Designing a minibinder for a SeqA N-terminal domain protein

The target is a protein from Aurantimonas coralicida, annotated as a negative modulator of initiation of replication with a SeqA N-terminal domain.

Target sequence: MKTIDIDIEVHKRIEADRTAFEETENEILRRLLGLPKFDCHQAIKGNFDESGGRAAWSSGGVSLSHGSQLEMHYGGRKIEAKIDDGAILYNGERYKAPSPAAIKAVVDCGGPPAARNGWNDWSVLLPNGTKRSISSMR

Starting minibinder, 82 residues long: SRRDRAARQMQNVLRVAGIDQSFDEVKEEMEILRKYRPTLEELTINVLNGMGLKYTYKVKDGIFYAYILVDGEIRKAVVNLN

The two are predicted to dock like this:
Amino acid sequence: MKTIDIDIEVHKRIEADRTAFEETENEILRRLLGLPKFDCHQAIKGNFDESGGRAAWSSGGVSLSHGSQLEMHYGGRKIEAKIDDGAILYNGERYKAPSPAAIKAVVDCGGPPAARNGWNDWSVLLPNGTKRSISSMR
Amino acid sequence: SRRDRAARQMQNVLRVAGIDQSFDEVKEEMEILRKYRPTLEELTINVLNGMGLKYTYKVKDGIFYAYILVDGEIRKAVVNLN
Repeated sequence: MKTIDIDIEVHKRIEADRTAFEETENEILRRLLGLPKFDCHQAIKGNFDESGGRAAWSSGGVSLSHGSQLEMHYGGRKIEAKIDDGAILYNGERYKAPSPAAIKAVVDCGGPPAARNGWNDWSVLLPNGTKRSISSMR
Repeated sequence: SRRDRAARQMQNVLRVAGIDQSFDEVKEEMEILRKYRPTLEELTINVLNGMGLKYTYKVKDGIFYAYILVDGEIRKAVVNLN
């Protein structure tokens, strides 16, 4: 959240539009500017999460926060991806699921265009510095 | 659609083999593999091999019959290739 200095005239205009005692100035301003309604409870929870309202990726009982780092290995190479606003981002492309991303990663490394169980291929790097396959988290 | 039917059949093959992938995941991976222009028969073999399954198969009257070894027992799945 950013703060701004406002003068008395701006403050008066904001307060003139207040509809509830507990309404924040930010909520009032969003309404005046025609922006979508903002849930302050979500904003409070977002203060502990870098994602700031960006979506986790969720599938098969596993949820990985926005910004989670993923890796897999093929042909002696480390291949990297991340969770980006609800998707697996690999090499600039967004994937809904691990297997498609793994297939593309292998092909990009010169491997065959073959089905793979990407749940076993991809690992997430946890905040504590450990690494787990995403299949182990199901 | 025809692609949706293929993906549902493939999802069923994987489920019989003990592999749980959502319809959307199966569909997306098949879409990537289709760039290499396989027939549905070739795609089915590719999936069974790529998932590391132990199986045999036969094709009769446009039906792919897979006999998959799972935990010491043979399970059957089918794909209509037509």

The site takes in the target's strand and loop residues R94 to A97, a helix bearing P98, S99, P100, I103 and V107, the loop from P113 to N117, and nearby W119 and R138. All structures and outcomes here are computed rather than measured, so read each binding effect as a prediction.

1. Problem: Would the binder swap D20N be worth keeping? Solution: No, predicted binding declines. In a binder loop, D20 makes a salt bridge and a backbone hydrogen bond to the target's R138. Asparagine is similar in shape but uncharged, and the variant has no reliable placement on the target, leaving the cause uncertain.

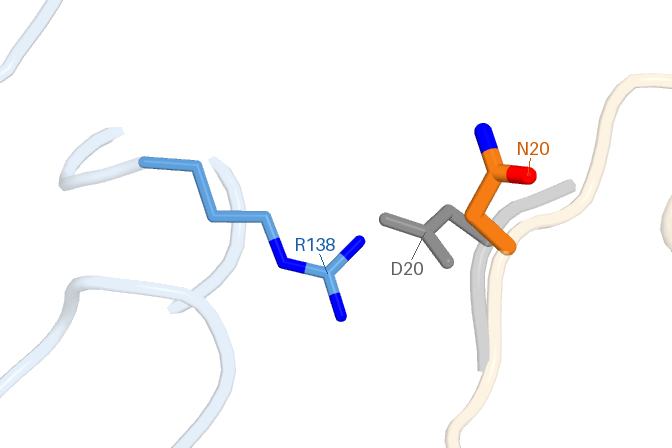
D20N beside the target's R138, with the old side chain gray, the new one orange and the target blue. Dashes in these pictures mark polar contacts in a single prediction; the text follows the consensus of the predictions, so the two can differ.

2. Problem: True or false: V47I changes how well the binder holds the target. Solution: False, predicted binding is about the same. Either side chain rests against the target's A115 from binder helix 3, so the added methyl group seems to offer little. V47 stays.

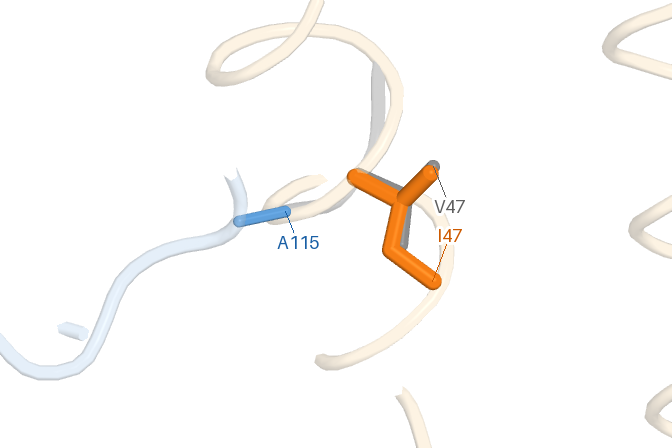
V47I beside the target's A115.

3. Problem: Which way, if any, does binding move with M51E? Solution: Sharply downward, in the prediction. M51, on binder helix 3, lies against the target's R116 and N117, while the glutamate variant finds no convincing fit. Despite the neighboring arginine, nonpolar packing appears more useful here than negative charge.

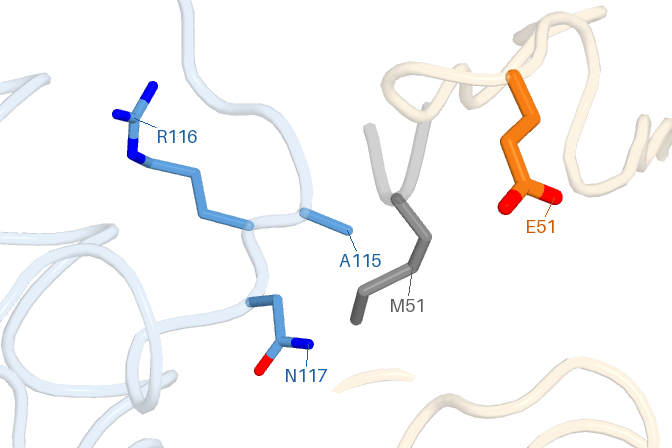
M51E overlaid on the earlier pose, with target residues A115, R116 and N117.

4. Problem: Is Q21L good or bad for binding? Solution: Very bad, as modelled. The binder's loop residue Q21 hydrogen-bonds to the target's S99. With leucine the docking becomes uncertain, perhaps because it gives up that bond without enough packing in return.

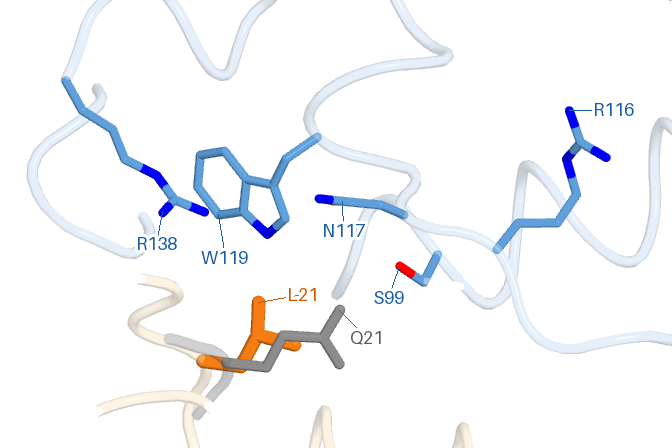
Q21L among target residues S99, R116, N117, W119 and R138.

5. Problem: Would M51K be a step forward or backward? Solution: A long step backward for predicted binding. Methionine's contacts with the target's R116 and N117 give way to a poorly defined complex. Since both charges fail here, the likely problem is losing an uncharged packing surface.

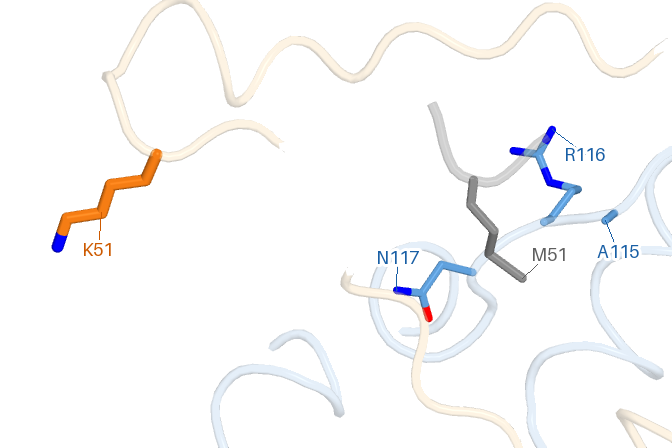
M51K overlaid on the earlier pose, with target residues A115, R116 and N117.

6. Problem: Can I order N46I and expect binding to hold? Solution: No, it is predicted to drop steeply. From binder helix 3, N46 hydrogen-bonds to the target backbone at P113 and A115 and touches A114. Isoleucine's side chain cannot make such bonds, which may be why no dependable arrangement emerges.

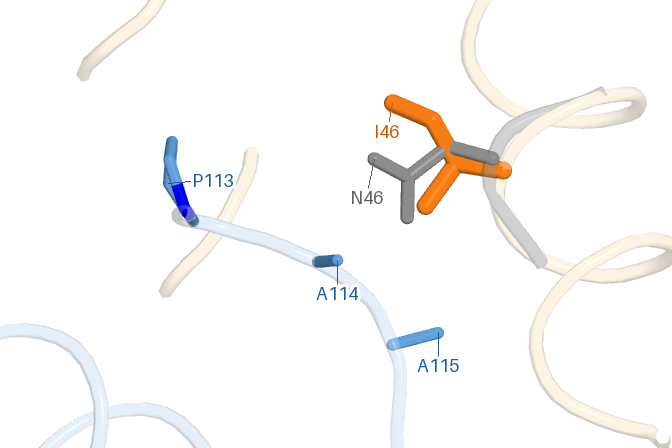
N46I overlaid on the earlier pose, with target residues P113, A114 and A115.

7. Problem: If E41K were adopted, would it be worth keeping? Solution: Yes, predicted binding improves. This swap reverses a charge on binder helix 3, but neither residue touches the target consistently, so the contacts do not explain the gain. The K41 variant becomes the best design so far.

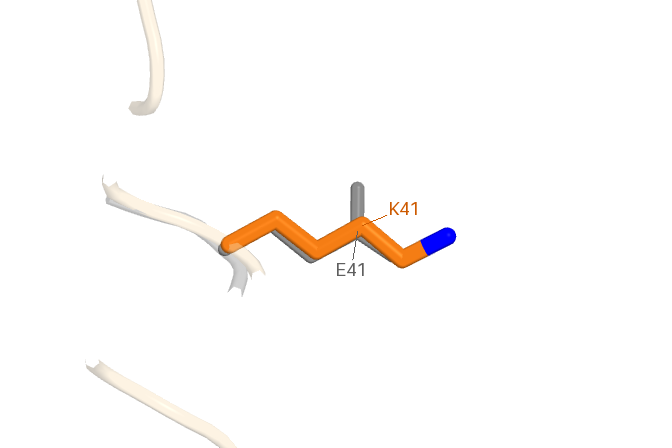
E41K, with no target residue near enough to show.

8. Problem: True or false: I32M binds at least as well as the best design so far. Solution: False, it is predicted to bind less well. I32, on binder helix 2, sits against the target's Y95 and P100. Methionine keeps Y95 but trades P100 for I103, and the binder's D20 loses its salt bridge to the target's R138. The branched side chain may fit the proline better, and I32 stays.

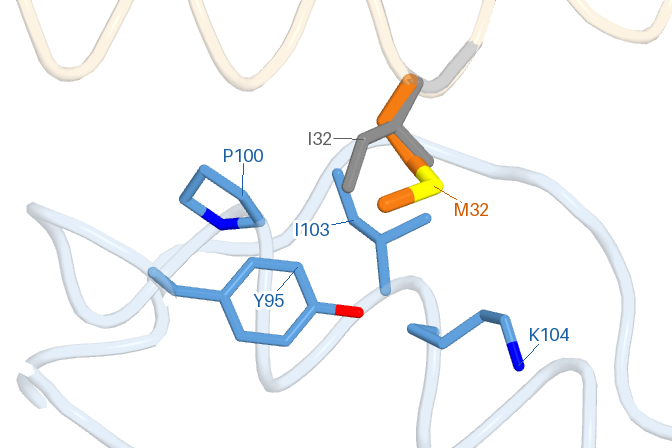
I32M among target residues Y95, P100, I103 and K104.

9. Problem: In which direction does E28W move binding? Solution: Far downward, by prediction. In the best design so far, E28 on helix 2 contacts the target's Y95 and P100 and hydrogen-bonds to its backbone at K96. The tryptophan variant cannot be placed with confidence, plausibly because the bulky ring fits poorly and cannot reproduce that bond.

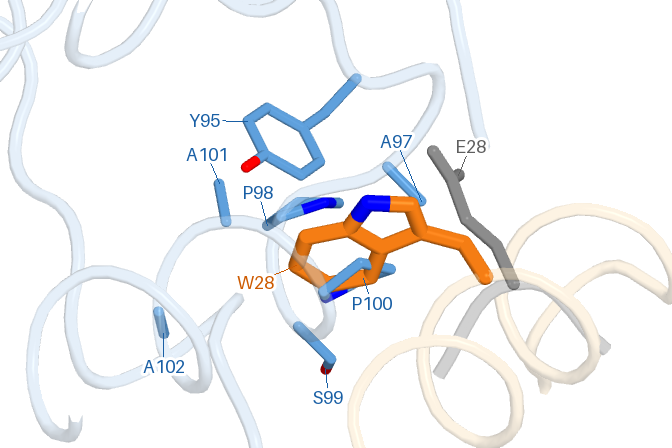
E28W overlaid on the earlier pose, with target residues including Y95, A97 and P100.

10. Problem: Good or bad for binding: E29M? Solution: Good, according to the prediction. On binder helix 2, glutamate lies against the target's S99, P100 and I103. Methionine meets I103 and A115, hydrophobic partners that probably suit it better. The binder's E28 also gains a hydrogen bond to the target's A97 backbone, while its Q21 loses the bond to the target's S99. M29 is carried forward.

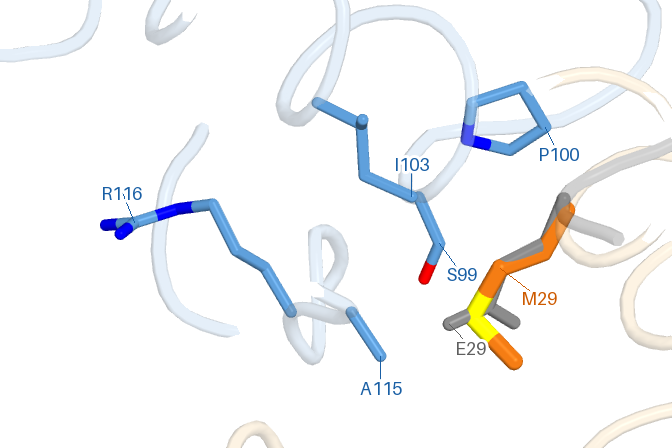
E29M among target residues S99, P100, I103, A115 and R116.

11. Problem: Would E25M move this binder forward or back? Solution: Far back, in predicted binding. E25, on binder helix 2, nestles against the target's A97, S99 and W119, hydrogen-bonding to W119 and to both the backbone and side chain of S99. Methionine cannot sustain that network, a likely reason the modelled complex becomes unreliable.

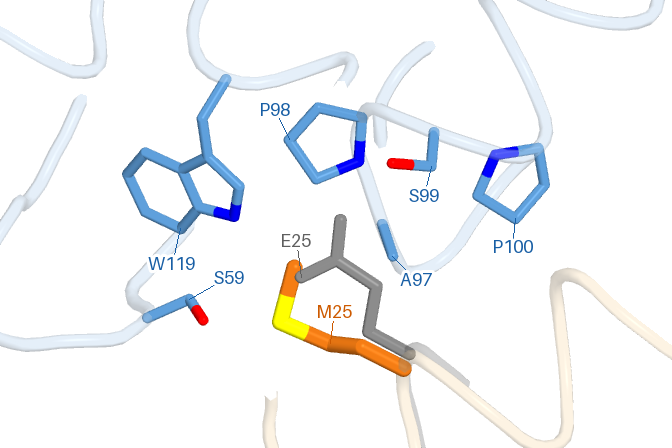
E25M among target residues including A97, S99 and W119.

12. Problem: Can I order Q21F and expect binding to hold? Solution: Yes, it is predicted to improve greatly. By now the binder's Q21 hydrogen-bonds to the target's N117. Phenylalanine instead packs against S99, N117 and W119, and the binder's D24 gains contact with the target's K96. Leucine failed here in an earlier background, so the broad aromatic ring may matter beyond simple hydrophobicity. F21 is kept.

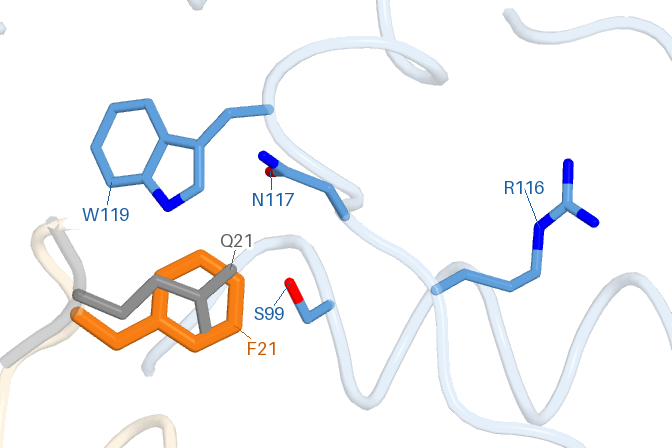
Q21F among target residues S99, R116, N117 and W119.

13. Problem: Would M29K be worth adopting? Solution: No, predicted binding falls sharply. The binder's M29 covers the target's I103 and A115, whereas lysine leaves the binding mode unresolved. Methionine now outperforms both glutamate and lysine, suggesting that this patch disfavors charge.

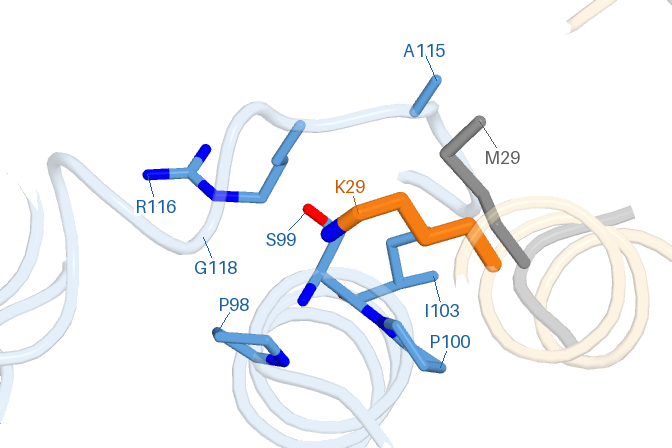
M29K overlaid on the earlier pose, with target residues including I103, A115 and R116.

14. Problem: True or false: G50P binds at least as well as the best design so far. Solution: False, modelled binding is weaker. G50, on binder helix 3, only grazes the target's A115 and R116, while proline presses against A114 and A115. Binder Y36 gains contact with target V107, and binder N46 gains a backbone-to-backbone hydrogen bond with target A115. However, binder D20 loses its bonds to target R138, and binder F21 leaves target S99. Proline's rigid ring may distort the helix and shift the fit.

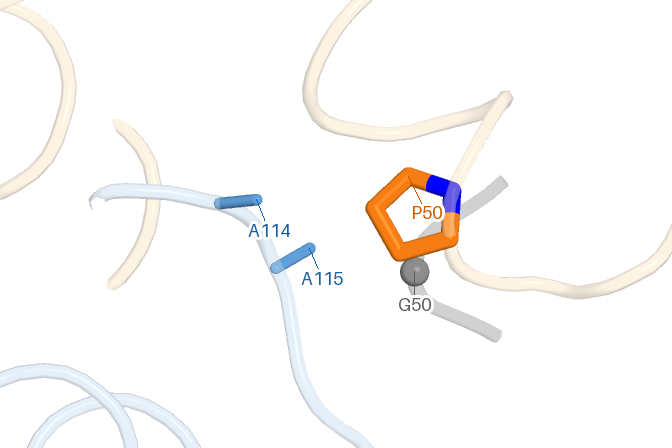
G50P beside the target's A114 and A115.

15. Problem: Which way, if any, does I63K shift binding? Solution: Neither way to speak of, as computed. On binder strand 2, neither isoleucine nor lysine keeps in touch with the target, consistent with the flat result. I63 stays.

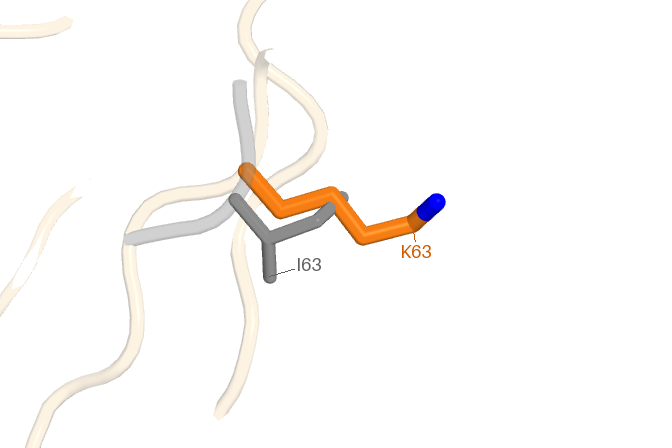
I63K, with no target residue near enough to show.

16. Problem: Is Y36L good or bad for binding? Solution: Bad, in the prediction. Both side chains reach the target's P113 from binder helix 2, but with leucine the binder's L33 loses its own contact with that proline. Tyrosine's flat ring may support the local packing better.

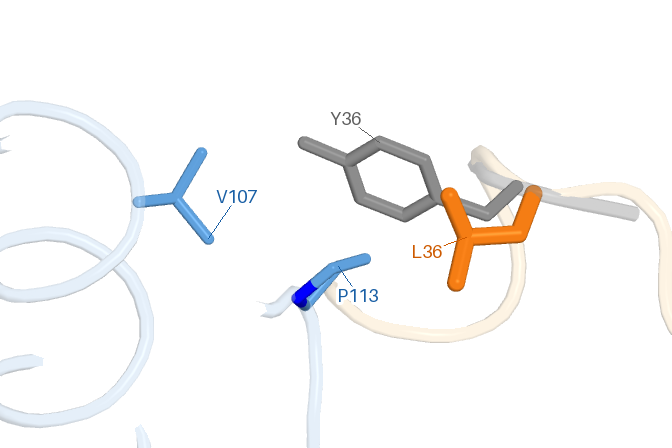
Y36L beside the target's V107 and P113.

17. Problem: Would D20S be a step forward or backward? Solution: More like standing still, for predicted binding. Serine keeps the backbone hydrogen bond to the target's R138 and gives up the salt bridge. That bridge looks dispensable in this design, so charge loss alone is a doubtful explanation for D20N. D20 stays.

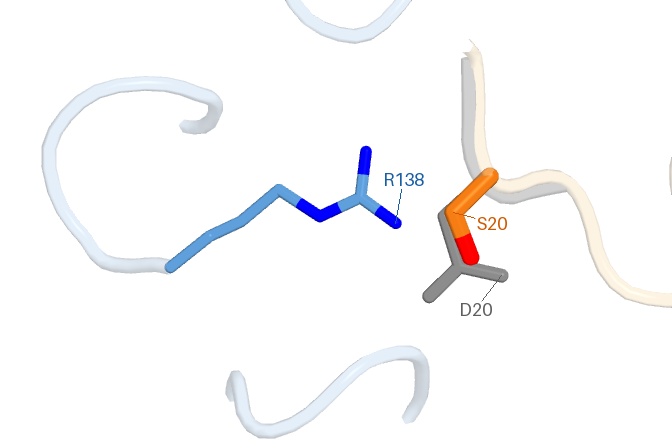
D20S beside the target's R138.

18. Problem: Can I order L33A and expect binding to hold? Solution: No, a large drop is predicted. From binder helix 2, L33 spans the target's I103, P113, A114 and A115, whereas alanine merely brushes P113. The binder also loses D20's salt bridge to target R138, F21's contact with target S99 and D24's with target K96, suggesting that the gap loosens the wider interface.

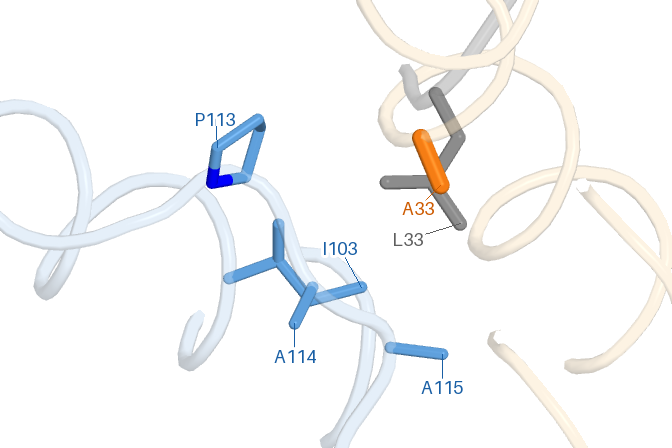
L33A among target residues I103, P113, A114 and A115.

The best design overall is Q21F+E29M+E41K, with a confidently modelled interface and far better predicted binding than the start.

Final sequence: SRRDRAARQMQNVLRVAGIDFSFDEVKEMMEILRKYRPTLKELTINVLNGMGLKYTYKVKDGIFYAYILVDGEIRKAVVNLN

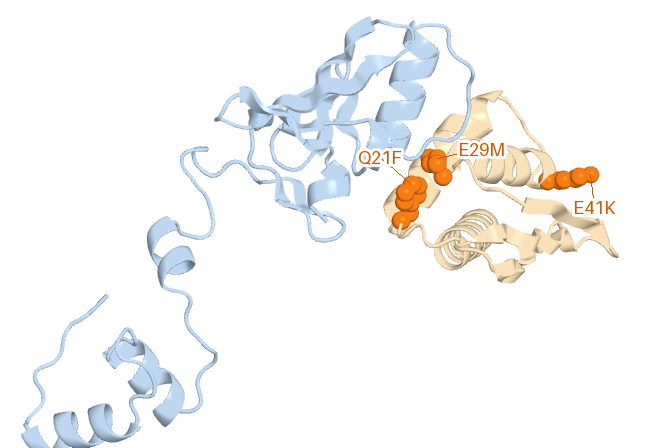
The final complex, with the target pale blue, the binder pale orange and the side chains changed by Q21F+E29M+E41K as orange spheres.

What does this target want from a binder? The predictions favor hydrophobic side chains facing its helix and adjoining loop: binder M29 and L33 against target I103 and A115, branched I32 against target P100, aromatic Y36 against target P113, and uncharged M51 along target R116 and N117. They also favor an aromatic ring at binder position 21, beside the target's S99, N117 and W119.

Alongside that packing, they favor well-placed hydrogen bonds: from binder E25 to target S99 and W119, from binder E28 to the target backbone at K96 and A97, and from binder N46 to the target backbone at P113 and A115. The binder's K41 helps for reasons the contacts leave open.

On the binder, the predictions argue against making those polar anchors hydrophobic, putting charge at 29 or 51, shrinking 33 or 36, or placing proline at 50.